# Side-chain swaps in a nanobody against a clostridial protein

A valine on one of the target's strands lay beneath both the framework and the CDR2 loop of the starting nanobody. The target was the putative regulatory protein J6B51_00235 from Clostridia, or possibly one domain of it.

Target sequence: MKLVNIGYGNSIAENRIVAVVSPDSSPVKRIISDAKEKGLLIDATYGRKTKSVIVTDSTHVVLSAVSPETISGRVNENIGE

Starting nanobody: DVQLQESGGGLVQAGGSLRLSCAASGSNISDRFVGWWRQAPGKEREFVARITPNRKTLLADSVKGRFTISIDSAENTLALQMNRLKPEDTAVYYCFAVKGKFYWGQGTQVTVSS

In silico complex, binder last:
């Protein structure tokens, strides 16, 4: 199982990640606020600027200070074929 | 901007099959995370399946073994093959693509009668 580094020593299993997006749009900001209200928001930025919003298949939403391109690239990499 | 249009929905008996298609323009979807979400009446949207540029797939537990996601790069289309359909699969199905943010289609209705 591949773990994807999302900064500050945190990792998420690659096969739980649906998509990684920028926090800059109103629909994504609503995804964040809804997850927070439901107790499903995980803030992995350690107070740094949020660069990525990670959407998972378990409805959790994870915030990261690592760019969407970096995280998406890590998810897209092939694992031990 | 990415524009997405779903087709292939309809009414089908339980145990049947449907193939959904999503035509894309404005971006090459084989370079994107793309997939399917669905929303049943009175419920929140539910993840169905996604595929990455290197063709790594993820399916929701509720559809594993029954649904298959694929890309036709030449036609720039995304497909969802749905087999052994159940009434619980009744929903509006939306395709999505990621280009910095989510882009969504208009949705196509799938109705599975018991």
């Amino acid at each position: 199982m591949k773990l994807v580094n999302i900064g500050y020593g945190n990792s998420i299993a690659e096969n739980r990640i649906v998509a990684v997006v920028s926090p800059d749009s109103s629909p994504v900001k609503r995804i964040i606020s809804d997850a927070k209200e439901k107790g499903l928001l995980i803030d992995a930025t350690y107070g740094r600027k949020t660069k990525s919003v990670i959407v998972t298949d378990s409805t959790h939403v994870v915030l990261s200070a690592v760019s969407p391109e970096t995280i998406s690239g890590r998810v897209n990499e092939n694992i031990g074929e | 901007d990415v524009q997405l249009q779903e087709s292939g929905g309809g009414l089908v008996q339980a145990g049947g099959s449907l193939r959904l298609s999503c035509a894309a323009s404005g971006s090459n979807i084989s370079d994107r995370f793309v997939g399917w979400w669905r929303q049943a009446p009175g419920k929140e949207r539910e993840f169905v399946a996604r595929i990455t540029p290197n063709r790594k797939t993820l399916l929701a537990d509720s559809v594993k073994g029954r649904f298959t996601i694929s890309i036709d790069s030449a036609e720039n289309t995304l497909a969802l093959q749905m087999n052994r359909l159940k009434p619980e699969d009744t929903a509006v199905y939306y395709c999505f693509a990621v280009k910095g943010k989510f882009y969504w289609g208009q949705g196509t209705q799938v109705t599975v009668s018991s």

All structures and outcomes came from computational prediction, and none from an assay. Each variant was built on and compared with the working design, the best up to that point. Numbering is sequential along each chain. Swapped residues belong to the binder, and the residues they touch belong to the target.

## Arg50Trp

Arg50 in CDR2 hydrogen-bonded to the backbone of target Ile17 and Val18 and rested against Val18, that strand valine. With tryptophan introduced, binding was predicted to weaken sharply. No reliable pose emerged. The rigid ring probably could not reach the backbone as the flexible arginine had.

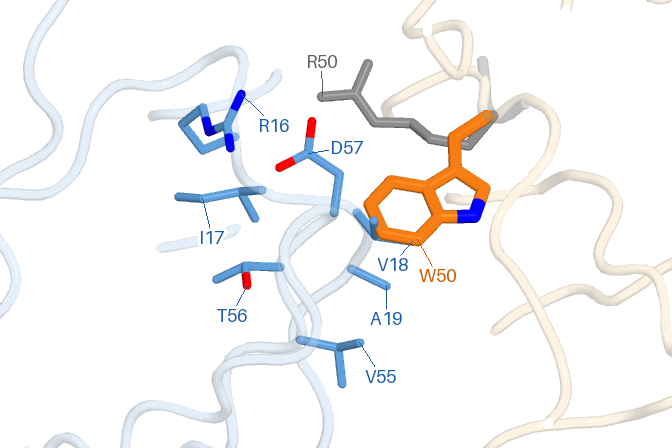
Arg50Trp laid onto the earlier pose near target Ile17 and Val18, with the old side chain gray, the new one orange and target residues blue. Throughout, dashed lines are the polar contacts of just the one model drawn; some don't hold up in repeat predictions, and the text doesn't count them.

## Lys56Ser and Val98Ala

Lys56 in CDR2 formed a salt bridge with target Glu14 and bonded to the backbone of Val75 and Glu77, while Val98 in CDR3 touched Val21. Modelled binding dropped. Ser56 kept only a hydrogen bond to Glu14, and Ala98 grazed Ala19 and Val21. Losing the lysine's charge and reach may have mattered, but neither swap was isolated.

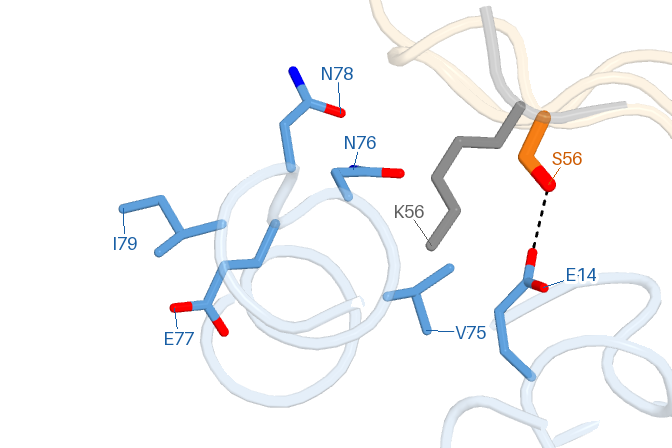
Lys56Ser with target Glu14, Val75 and Glu77.

## Thr52Tyr, Val98Leu and Gly100Ser

Thr52 in CDR2 hydrogen-bonded to target Asn76, Val98 touched Val21, and Gly100 in CDR3 paired backbone to backbone with Ser22. Carrying three larger residues, the nanobody was expected to bind far more weakly. Its placement became uncertain, leaving the cause unresolved.

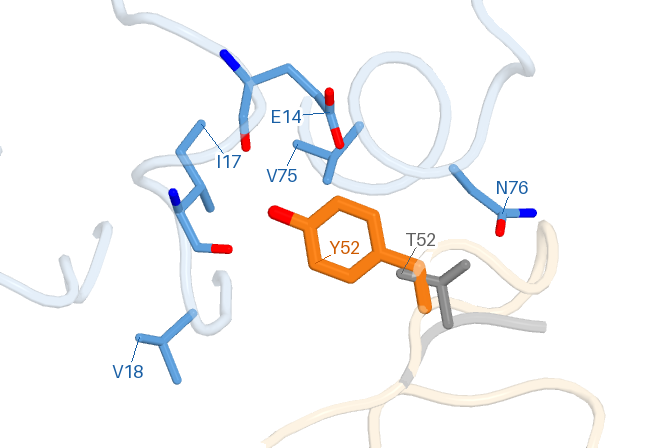
Thr52Tyr laid onto the earlier pose near target Val75 and Asn76.

## Gly100Glu

Gly100 held target Ser22 through its backbone alone. The predicted call for glutamate was greatly reduced binding. With no dependable pose, contacts offered no explanation, although the added charge may have been unfavorable.

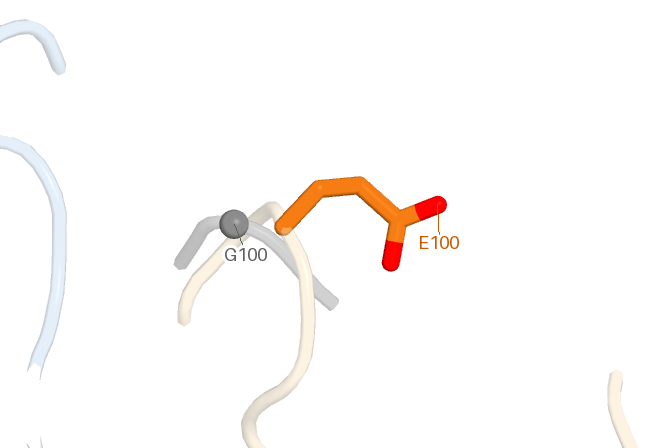
Gly100Glu, with no target residue close enough to be drawn.

## Lys56Asp

Lys56 paired with target Glu14 and lay against Asn76 and Glu77. When aspartate was introduced, predicted binding weakened greatly and no convincing complex formed. An acid probably faced repulsion from those glutamates.

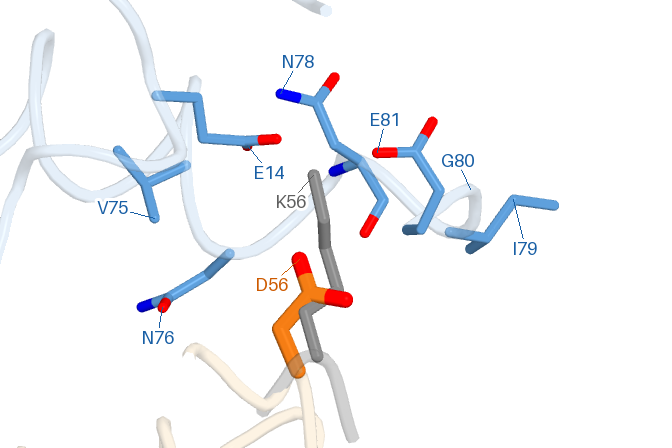
Lys56Asp near target Glu14, Val75 and Asn76.

## Leu58Tyr

Leu58 in CDR2 leaned on target Asn15 and Val18. Tyrosine was tried, and binding fell steeply in the model, with no trustworthy pose. The broad ring may have fitted poorly where a flexible chain could settle.

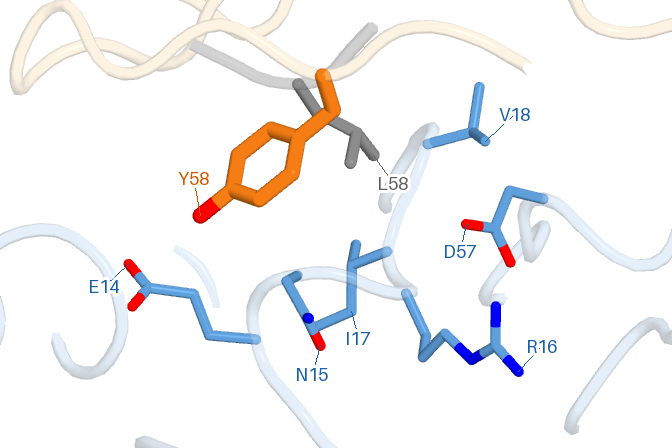
Leu58Tyr near target Asn15, Val18 and Asp57.

## Phe33Tyr and Pro53Ser

Phe33 in CDR1 rested on target Ser72 and Val75, and Pro53 in CDR2 on Asn76. Carrying both swaps, the nanobody was predicted to be a much weaker binder, and its pose was unresolved. Removing proline may have loosened CDR2, though the pair was not separated.

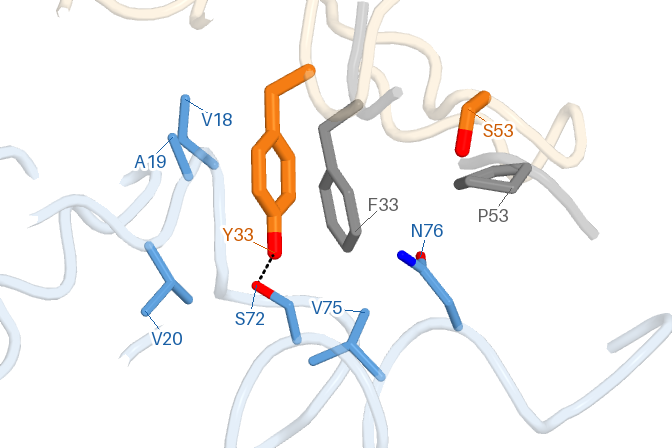
Phe33Tyr and Pro53Ser near target Ser72, Val75 and Asn76.

## Lys101Asp

Lys101 in CDR3 only brushed target Val21 and Ser25. The prediction for aspartate was enhanced binding, and this variant became the working design. Asp101 stayed equally peripheral, while binder Phe33 gained contact with target Asn76. These small changes did not clearly explain the gain.

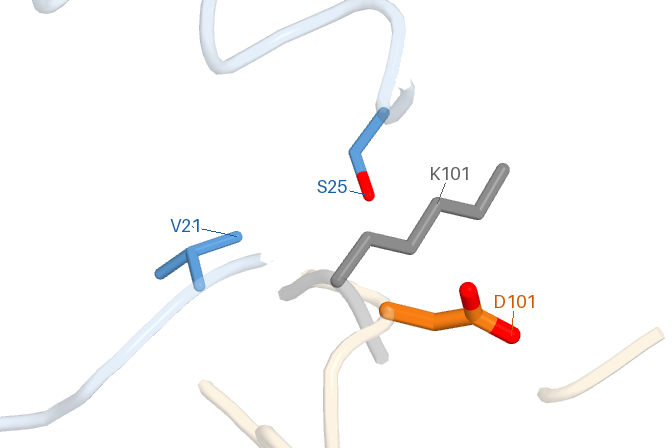
Lys101Asp with target Val21 and Ser25.

## Asn54Asp

Asn54 in CDR2 hydrogen-bonded to target Asn76 and lay against it. With aspartate introduced, binding was expected to weaken severely, and no firm pose was found. The swap removed a side-chain hydrogen-bond donor and put negative charge near target Glu77, either of which could have been costly.

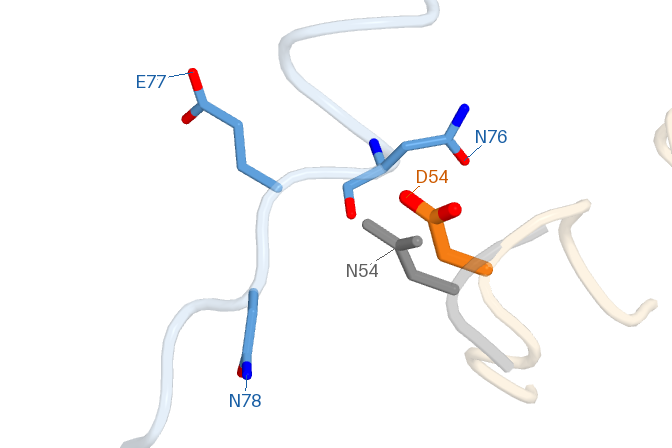
Asn54Asp near target Asn76 and Glu77.

## Thr52Leu and Phe102Trp

Thr52 bonded to target Asn76, and Phe102 in CDR3 now rested on Val21 and Pro27. Modelled binding rose, and both swaps were carried forward. Leu52 met Val75, while Trp102 covered Ala19, Ile31 and Val55. Burying more nonpolar surface plausibly outweighed the lost hydrogen bond, although neither swap could be credited alone.

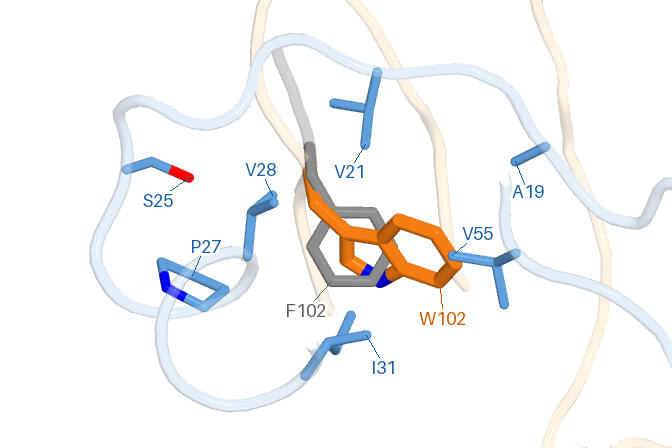
Phe102Trp with target Ala19, Pro27, Ile31 and Val55.

## Phe33Tyr, Leu58Lys and Val98Ala

In the working design, Phe33 touched target Ala19, Val20, Ser72 and Val75. Leu58 touched Asn15, Arg16 and Asp57, and Val98 touched Val21. Carrying these swaps, the nanobody was predicted to bind more strongly, so all three were kept.

Tyr33 stayed on Ala19 and Val20 and hydrogen-bonded to Ser72. Lys58 gained a salt bridge with Asp57 and a bond to the Asn15 backbone, despite the like charge of nearby Arg16. Ala98 made little contact. The new polar pairings probably helped. Phe33Tyr and Val98Ala had each appeared in a losing variant, so their effects may have depended on the accompanying residues.

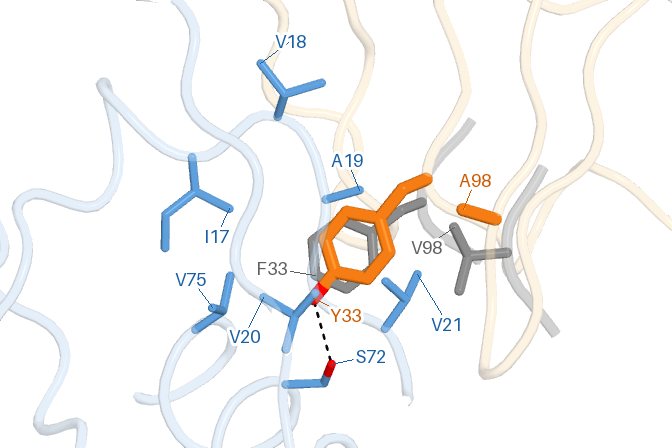
Phe33Tyr and Val98Ala with target Ala19, Val20, Val21 and Ser72.

## Arg50Asn, Lys56Tyr and Gly100Leu

Arg50 engaged the target Ile17 backbone and Val18, Lys56 paired with Glu14, and Gly100 bonded to Ser22. The predicted call was reduced binding. Asn50 and Leu100 preserved their predecessors' contacts, and Leu100 added Pro68, but Tyr56 merely skimmed Glu14 and Ile79. The missing salt bridge was the likeliest cause, though it was not isolated.

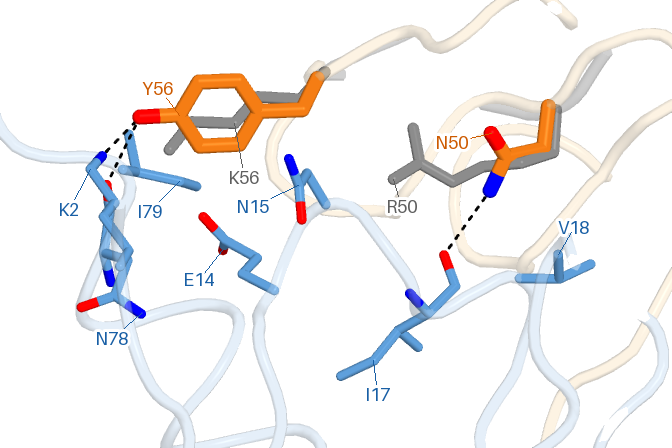
Arg50Asn and Lys56Tyr with target Glu14, Ile17 and Val18.

## Asn54Asp, Phe96Val and Gly100Phe

Asn54 now bonded to target Glu14 and the Val75 backbone, Phe96 in CDR3 lay on Val18, and Gly100 held Ser22. With these swaps introduced, predicted binding weakened greatly and the pose became unreliable. Asn54Asp had already been damaging alone and may have sufficed.

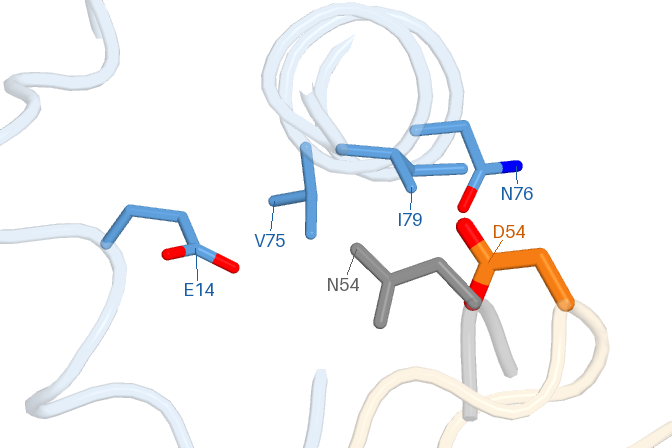
Asn54Asp near target Glu14 and Val75.

## Leu52Val, Phe96Gly and Ala98Thr

Leu52 now rested on target Glu14 and Ile17, Phe96 covered Val18, and Ala98 grazed Ala19 and Val21. Binding dropped heavily in the model, and no credible pose remained. Shortening two nonpolar side chains may have left gaps at the interface.

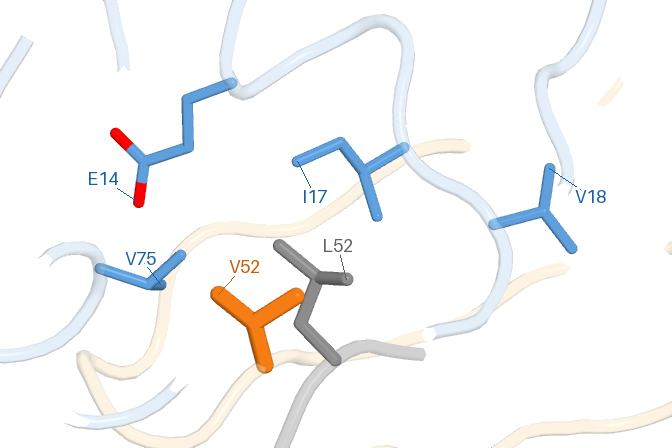
Leu52Val near target Glu14 and Ile17.

## Leu52Gln, Phe96Leu and Lys99Tyr

Leu52 touched target Glu14 and Ile17, Phe96 touched Val18, and Lys99 in CDR3 brushed Val21. Carrying the three swaps, the nanobody was expected to be a far weaker binder. Gln52 bonded to Glu14 and met Val75, but Leu96 had no stable contact and Tyr99 scarcely reached Glu69. Binder Tyr33 also lost its bond to target Ser72. Poorer cover of Val18 may have contributed.

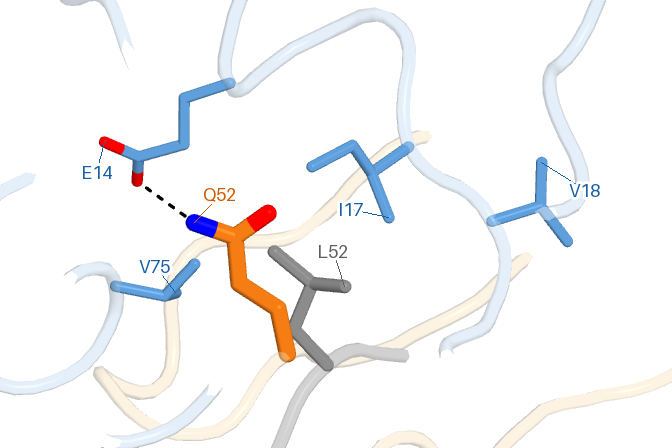
Leu52Gln with target Glu14, Ile17 and Val75.

## Tyr33Pro and Asn54Gln

Tyr33 lay on target Ala19 and Val20 and bonded to Ser72, while Asn54 bridged Glu14 and Val75. The prediction was much reduced binding. Pro33 retained only Ala19, and Gln54 hardly reached Asn76 and Ile79. Both positions lost their hydrogen bonds, probably because proline lacked the hydroxyl and glutamine displaced the amide.

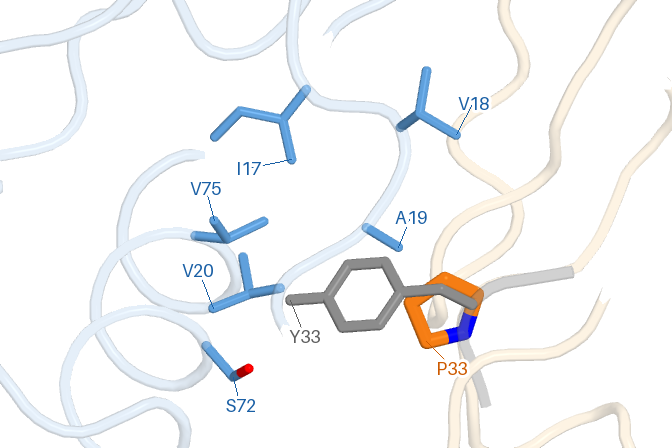
Tyr33Pro with target Ala19, Val20 and Ser72.

## Lys99Pro and Gly100Met

Lys99 brushed target Val21, and Gly100 paired with the Ser22 backbone. With both swaps introduced, binding was predicted to weaken. The new residues made only glancing contacts, the Ser22 bond disappeared, and binder Trp102 left target Pro27. Proline may have bent the loop, since leucine at position 100 had preserved that bond.

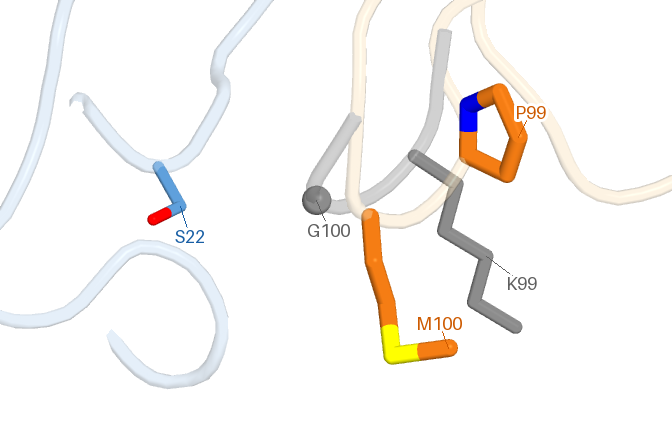
Gly100Met and Lys99Pro near target Ser22.

## Gly100Val

Gly100 contributed its backbone bond to target Ser22. Valine was tried, and modelled binding held about steady, so the working design was retained. Val100 kept the bond, suggesting that the pairing did not require glycine.

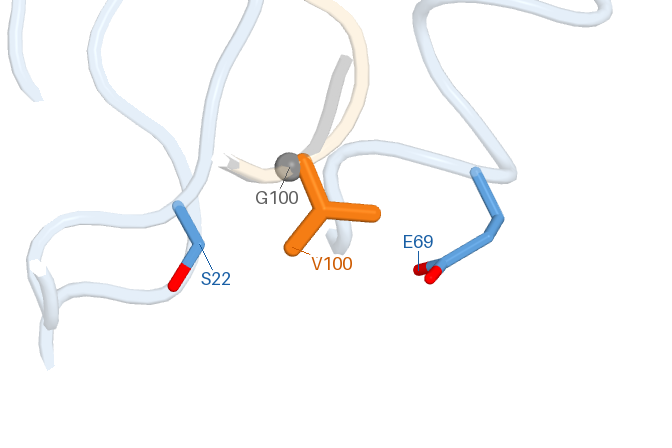
Gly100Val with target Ser22 and Glu69.

## The final design

The best design carried Phe33Tyr, Thr52Leu, Leu58Lys, Val98Ala, Lys101Asp and Phe102Trp. It had a confidently modelled interface and was predicted to bind far better than the starting nanobody.

Final sequence: DVQLQESGGGLVQAGGSLRLSCAASGSNISDRYVGWWRQAPGKEREFVARILPNRKTKLADSVKGRFTISIDSAENTLALQMNRLKPEDTAVYYCFAAKGDWYWGQGTQVTVSS

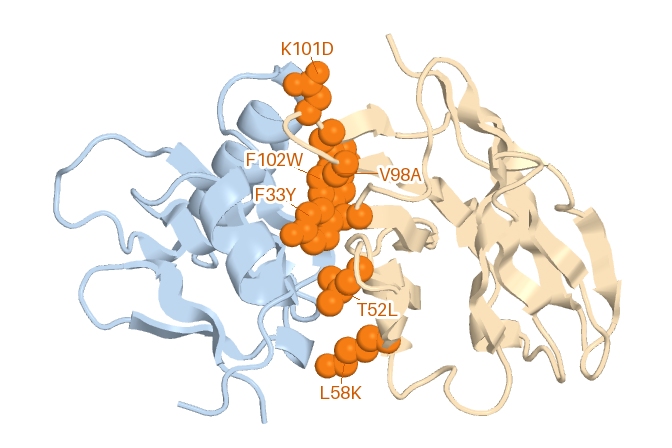
The final complex, with the target pale blue, the binder pale orange and side chains that differ from the start as orange spheres.

## What the target wants from a binder

The predictions favored nonpolar cover of the target's strands. Binder Trp37, Phe47 and Phe96 surrounded Val18, Leu52 lay on Ile17, and Trp102 covered Ala19, Pro27, Ile31 and Val55. Tyr33 combined a ring over Ala19 and Val20 with a hydroxyl for Ser72.

Around this core, they favored complementary polar groups: binder Lys56 and Asn54 for target Glu14, Lys58 for Asp57, and framework Glu44 for Lys38. Binder Arg50 and Gly100 bonded to the target backbone at Ile17 and Ser22. Aspartate was preferred to lysine at position 101, for unclear reasons.

The predictions disfavored acids at binder positions 54, 56 and 100, tryptophan at 50 and tyrosine at 58. Shrinking Phe96 or removing Pro53 also accompanied large predicted losses, although only in combination with other swaps.